# Nanobody substitutions against a Psychrobacter ROXA-like winged helix protein

The target is a ROXA-like winged helix domain-containing protein from unclassified Psychrobacter.

Target sequence: MVSKRQYDALMPEETLGTDELVQALSEGALLQADYSNRLLYNKTGNGIVLYANGQRLDGLDDAAIAVLVRLADGEPLQYSDVKDIDTDDLSEWLENGWIWVNMTE

Starting nanobody, numbered sequentially along the chain: QVQLQESGGGLVQAGGSLRLSCAASGITFRGQLIAWYRQTPGKQRERIAIIALDGSLNYVDSVKGRFTISRDDAKNTMYLQMNSLIPEDTAVYYCNLLYIDGRKKRYFWGRGTQVTVSS

The predicted pose of the binder on its target:
Amino acid sequence: MVSKRQYDALMPEETLGTDELVQALSEGALLQADYSNRLLYNKTGNGIVLYANGQRLDGLDDAAIAVLVRLADGEPLQYSDVKDIDTDDLSEWLENGWIWVNMTE
Amino acid sequence: QVQLQESGGGLVQAGGSLRLSCAASGITFRGQLIAWYRQTPGKQRERIAIIALDGSLNYVDSVKGRFTISRDDAKNTMYLQMNSLIPEDTAVYYCNLLYIDGRKKRYFWGRGTQVTVSS
Repeated sequence: MVSKRQYDALMPEETLGTDELVQALSEGALLQADYSNRLLYNKTGNGIVLYANGQRLDGLDDAAIAVLVRLADGEPLQYSDVKDIDTDDLSEWLENGWIWVNMTE
Repeated sequence: QVQLQESGGGLVQAGGSLRLSCAASGITFRGQLIAWYRQTPGKQRERIAIIALDGSLNYVDSVKGRFTISRDDAKNTMYLQMNSLIPEDTAVYYCNLLYIDGRKKRYFWGRGTQVTVSS
């Protein structure tokens, strides 16, 4: 016999929203690049060009480029490191699979 | 199966103390975002005490200095020590765990325990 409580355990996990992202970062979580979605960059004569899974990322402002370069280099970032980034953009990066939230350390 | 179970609520006179406990099974508190909330009828649930990932403690102003959150990782239990209680503290108190795994989340809530502070 299967109880309602057993079905609660089978409910799918939800994607982290902006509110939970901000809560986690403000309480000490870190942002890291997702290894499966290779975040890379090249220095060109016109500045830095970023790629995710081989696709060029367009429309980034200077603050976003600076943050994504550090993430691409493997640096875990604290909330204070991303204070100039719109939280909706951080959520989009998370949803795109470029970054993830590290609850350890 | 994850369960959070609050205990320790009840009726207490103003100026009194209560200690709430929240025992977790099926998940550990360590490394997760844990908090106590409370709710009075007709109002939104309010987060009143948290333990941050670095172990630092945070409280809303209305309970600062009177309430103390703590955690015993060996017992997988969170506590709320409530001192100098006032009638305005009357509410249902909830244990909360926000589970995050990379890009996914789940909220886990206890059923709540009633605290009633009489004048």

All structures and binding changes here are computational predictions, not measurements.

## 1. Y99L and I100A

Carrying Y99L and I100A, the modelled complex appears far less stable than the parent, the starting nanobody. In the parent's CDR3, Y99 only grazes target E13, while I100 rests against target L16, V101 and M103. The mutant cannot be placed reliably, but alanine plausibly leaves that hydrophobic patch underfilled.

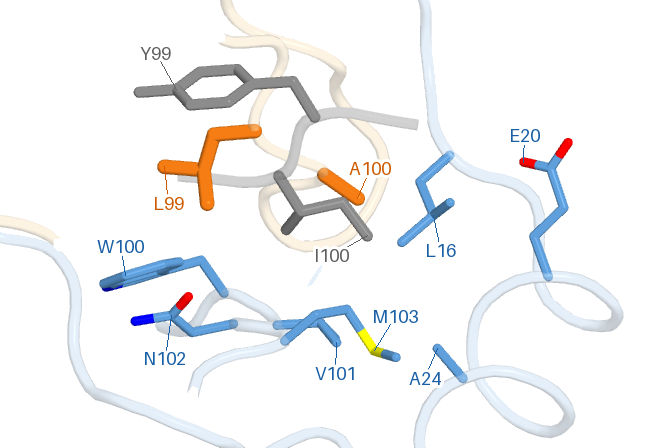
I100A and Y99L near target L16, V101 and M103, with old side chains gray, new ones orange and target residues blue. These views use one predicted model apiece and draw its polar contacts as dashes; the description keeps to bonds found in a majority of the models.

## 2. I100R and Y107R

The CDR3 pair I100R and Y107R sharply weakens predicted affinity. The parent's I100 occupies a nonpolar patch, and its Y107 hydrogen-bonds to the target's helical E20. No dependable binding mode emerges. Arginine might complement E20, but at position 100 it would probably bury a charge.

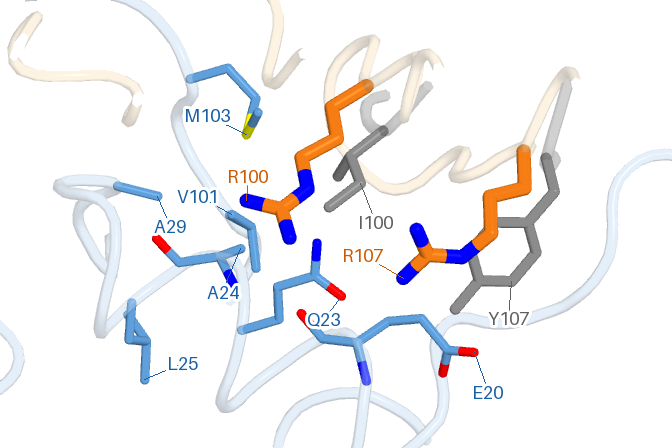
I100R and Y107R, laid onto the parent's pose, near target E20, V101 and M103.

## 3. G31N, A52L and K104Y

With G31N, A52L and K104Y, predicted binding is much weaker than the parent's. Originally, G31 in CDR1 brushes target M103, A52 in CDR2 meets target E27, and K104 in CDR3 lies against target E13. All three grow bulkier, but the mutant's placement is uncertain and the contacts do not identify a cause.

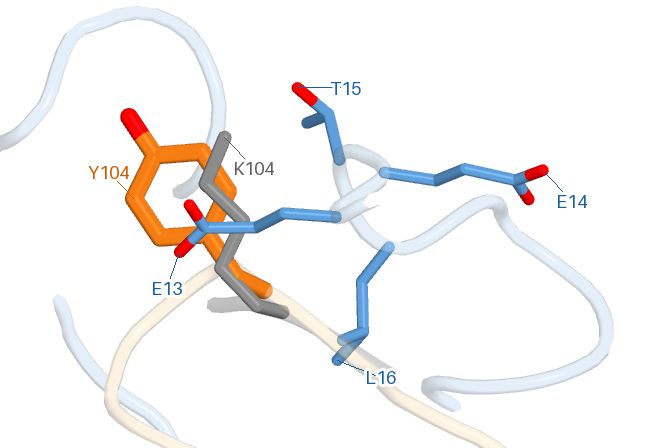
K104Y beside target E13, E14, T15 and L16.

## 4. L33I and Y107R

With L33I and Y107R, the modelled complex appears much less stable than the parent. L33 in CDR1 nestles among target Q23, A24, E27 and M103, and Y107 bonds to target E20. The mutant finds no convincing orientation. Isoleucine branches closer to the backbone and may fit poorly, though Y107R could equally be responsible.

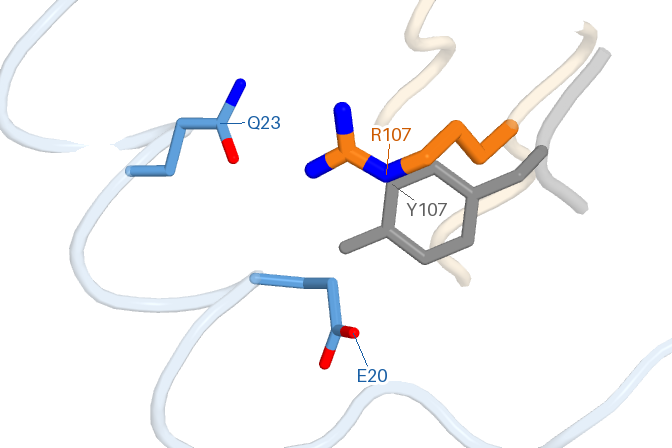
Y107R, laid onto the parent's pose, beside target E20 and Q23.

## 5. L33Q, A52V and I100T

Together, L33Q, A52V and I100T greatly reduce predicted affinity. Valine enlarges the side chain facing target E27, while the other substitutions put polar groups where L33 and I100 flank target M103. The new contacts are unresolved, but lost hydrophobic packing is a reasonable inference.

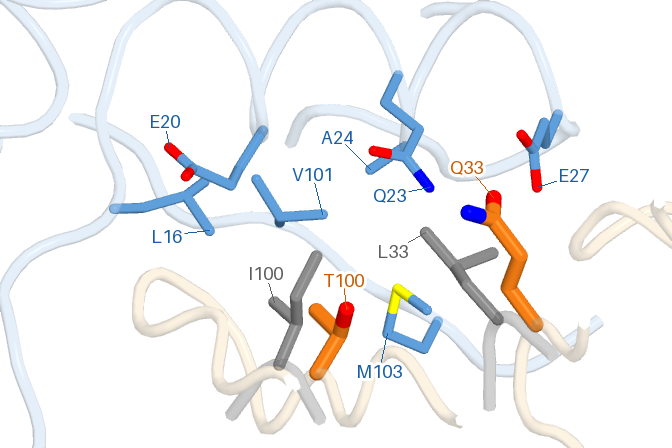
L33Q and I100T, laid onto the parent's pose, near target L16, A24, V101 and M103.

## 6. Q32N, I50N and K104Y

The Q32N, I50N and K104Y mutant is predicted to bind far more strongly than the parent. In CDR2, N50 hydrogen-bonds to target E27, which isoleucine could only lean against. Y104 lies against target T15, whereas lysine met E13. In CDR1, N32 lightly touches target M103, where glutamine had no lasting contact.

Giving a carboxylate a polar partner may help, but no substitution is isolated, and K104Y also appeared in the much weaker mutant 3. All three carry forward into the new parent.

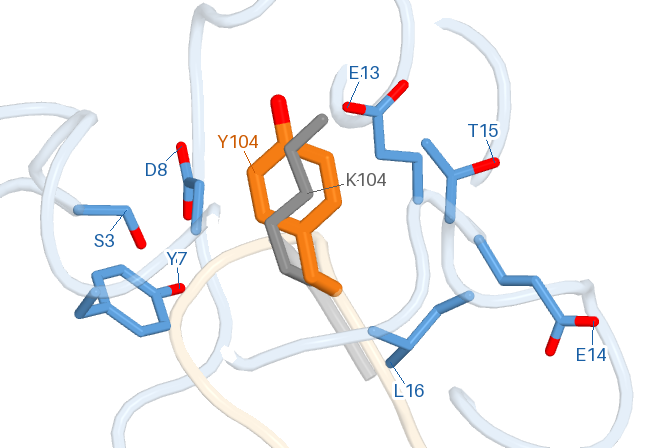
K104Y beside target E13, E14, T15 and L16.

## 7. N50I, Y104K and K105L

Carrying N50I, Y104K and K105L, the modelled complex appears far less stable than the parent. Two reversions remove the groups that bond to target E27 and cover target T15. The parent's K105 lies along the target's E14–L16 loop, bonds backbone to backbone with E14, and forms a salt bridge with E20. Leucine cannot supply that charge, which may contribute, although the mutant's geometry is unreliable.

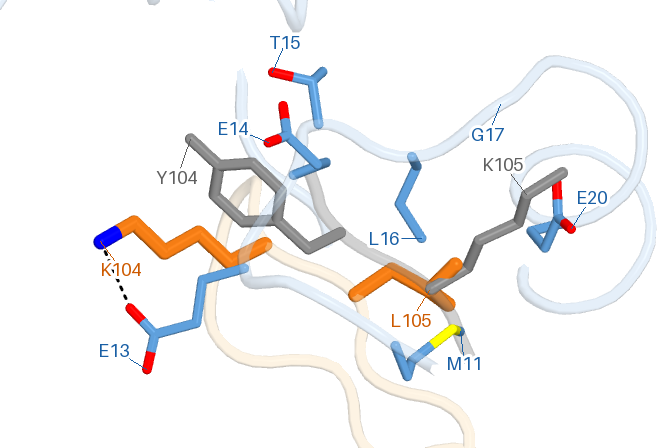
K105L and Y104K near target E14, T15, L16 and E20.

## 8. N50Y and D101F

Predicted affinity falls steeply with N50Y and D101F. The parent's N50 bonds to target E27, while its D101 in CDR3 has no persistent target partner. Large rings could crowd the interface or reshape CDR3, but with no trustworthy model of the complex, the loss remains unexplained.

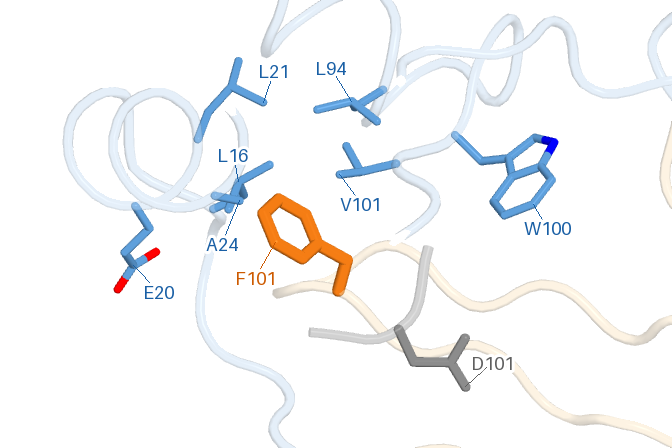
D101F with target L16, L94, W100 and V101.

## 9. L33R, I51L and Y107Q

For L33R, I51L and Y107Q, predicted binding is much weaker than the parent's. I51 in CDR2 only skims target E27, whereas L33 fits against the target's Q23–E27 helix and Y107 bonds to E20. The mutant has no clear placement. Like isoleucine and glutamine, arginine at 33 may fail to reproduce leucine's fit.

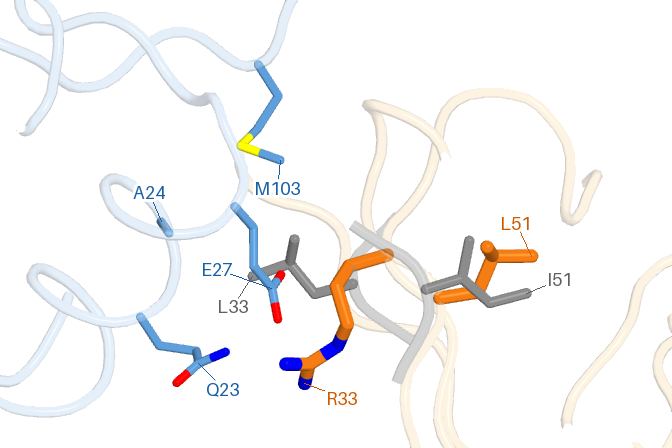
L33R and I51L near target Q23, A24, E27 and M103.

## 10. N50F, Y99M and G102R

With N50F, Y99M and G102R, the modelled complex appears about as stable as the parent. R102 in CDR3 keeps glycine's backbone bond to target V101, adds packing against W100 and forms a salt bridge with D34. Binder R103 gains a bond to the backbone of target L94.

Meanwhile, F50 touches target E27 without asparagine's hydrogen bond, and framework R47 loses its packing against target Q23. Binder position 99 stays unengaged. Gains and losses may cancel, and the parent is kept.

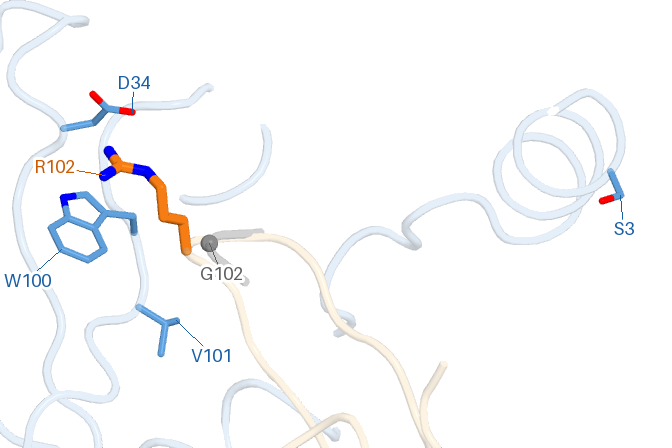
G102R near target D34, W100 and V101.

## 11. A52L and G102R

The pair A52L and G102R improves predicted affinity. L52 meets target E27 as alanine did, with a larger side chain. R102 preserves the backbone bond to the strand residue V101 on the target and adds contact with M1 and W100, while binder R47 again loses its packing against target Q23.

Arginine can lie along a tryptophan ring, so added surface contact may explain the gain, though neither substitution is tested alone. Both carry forward into the new parent.

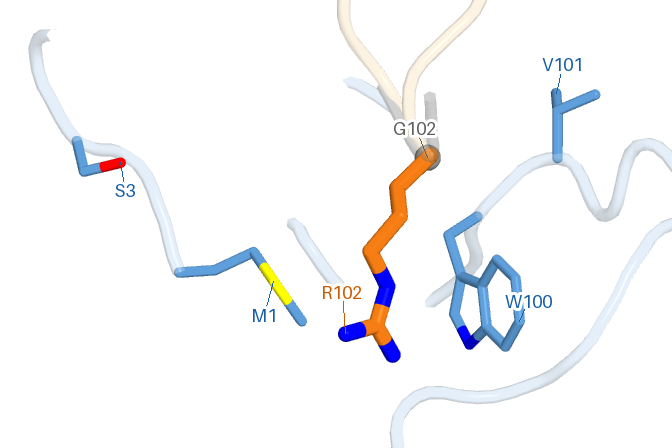
G102R near target M1, W100 and V101.

## 12. N32A, R103Y and K105R

With N32A, R103Y and K105R, predicted binding is far weaker than the parent's. N32 only brushes target M103. The parent's R103 in CDR3 bonds to the backbones of target L16 and I99, touches L94 and pairs with D34, while its K105 pairs with target E20. The mutant cannot be positioned with confidence. Tyrosine may be too broad at 103, or arginine may fit lysine's place poorly despite keeping the charge.

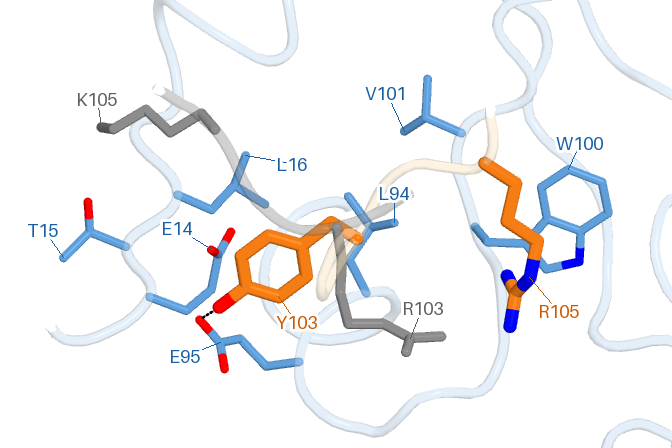
R103Y and K105R near target E14, T15, L16 and L94.

## 13. N50R and R102M

Carrying N50R and R102M, the modelled complex appears much less stable than the parent. R50 replaces the hydrogen bond to target E27 with a salt bridge, but binder R47 loses its own bridge to that glutamate. M102 retains target W100 and the V101 backbone bond but loses M1. The arginines at 47 and 50 may compete for one carboxylate, although R102M could share the cost.

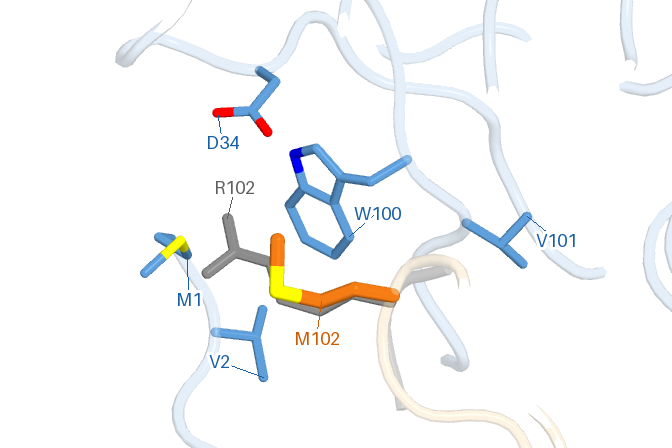
R102M near target M1, W100 and V101.

## 14. N50R, L53Y and R103K

The combination N50R, L53Y and R103K severely weakens predicted affinity. In the parent's CDR2, L53 bonds to the backbone of target E27 and fits against G28, A29 and M103. Tyrosine may crowd that turn, R50 may again compete with binder R47, and lysine alters the group facing target D34. No reliable structure distinguishes these possibilities.

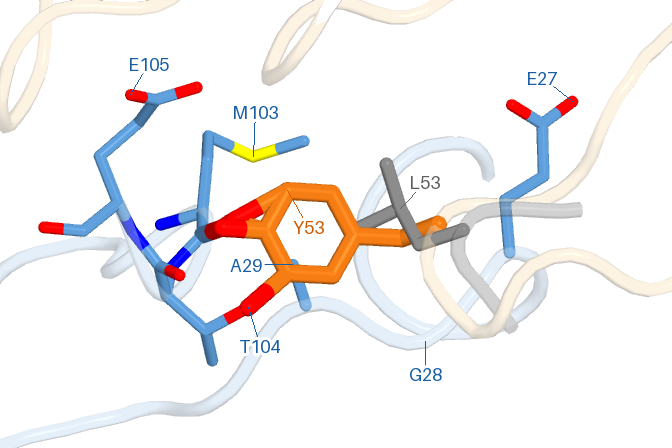
L53Y beside target E27, G28, A29 and M103.

## 15. L52T and R103Q

The L52T and R103Q mutant has predicted binding on par with the parent's. T52 still meets target E27, though binder L33 no longer does. Q103 keeps the backbone bond to target L16 and contact with L94, but gives up the D34 salt bridge and the I99 bond. Those lost interactions therefore seem dispensable here, unless threonine compensates. The parent is kept.

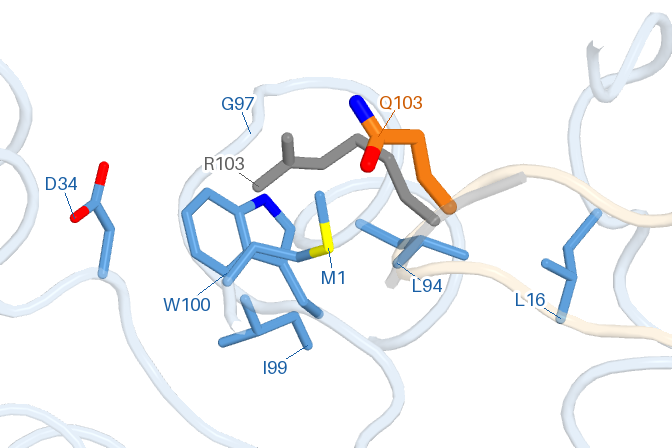
R103Q near target L16, D34, L94 and I99.

## 16. Y99Q, R106S and Y107N

With Y99Q, R106S and Y107N, the modelled complex appears about as stable as the parent. None of these new CDR3 side chains holds a target contact. Gone are Y99's slight touch on target R5, R106's on A9 and M11, and Y107's bond and packing with E20. Binder R102 also loses target M1.

The E20 hydrogen bond thus seems optional, so its loss alone is unlikely to explain mutants 2, 4 and 9. The parent is kept.

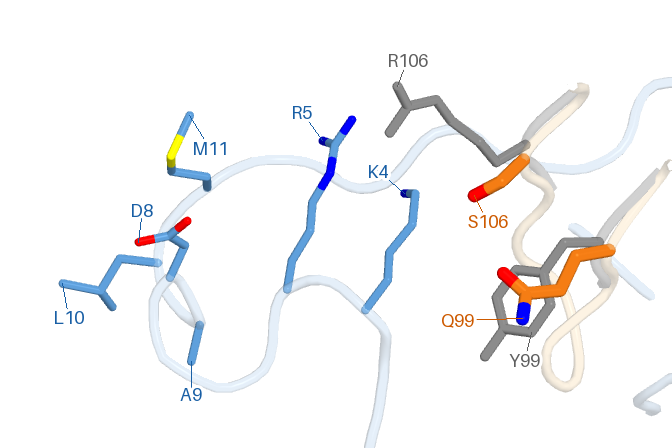
R106S and Y99Q near target R5, D8, A9 and M11.

## What the predictions favor for this target

The best design is mutant 11, carrying Q32N, I50N, A52L, G102R and K104Y. It is predicted to bind far more strongly than the starting nanobody, with moderate confidence in the modelled interface.

Final sequence: QVQLQESGGGLVQAGGSLRLSCAASGITFRGNLIAWYRQTPGKQRERIANILLDGSLNYVDSVKGRFTISRDDAKNTMYLQMNSLIPEDTAVYYCNLLYIDRRYKRYFWGRGTQVTVSS

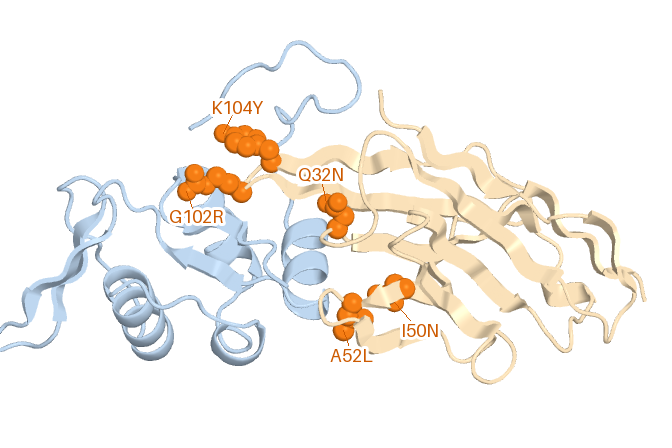
The final complex, with the target pale blue, the binder pale orange and side chains that differ from the start as orange spheres.

The predictions favor aliphatic side chains around target M103: binder L33 against the helix, L53 at the adjoining turn and I100 beside L16 and V101. Every mutant altering one of these fares much worse, although each carries other substitutions too.

Among the target's acidic residues, E27 appears well served by binder R47 and a neutral N50, with leucine or threonine at 52, and E20 by binder K105. CDR3 holds the backbones of target V101, L16 and E14 through positions 102, 103 and 105. The favored combinations also place binder R102 against target W100 and Y104 against T15. Binder position 103 accepts arginine or glutamine, and 99, 106 and 107 can take small or polar residues together.

The predictions argue against shrinking I100, making positions 33 or 100 polar, replacing K105, or adding an arginine at 50 beside R47. A new salt bridge is not enough to make a better design.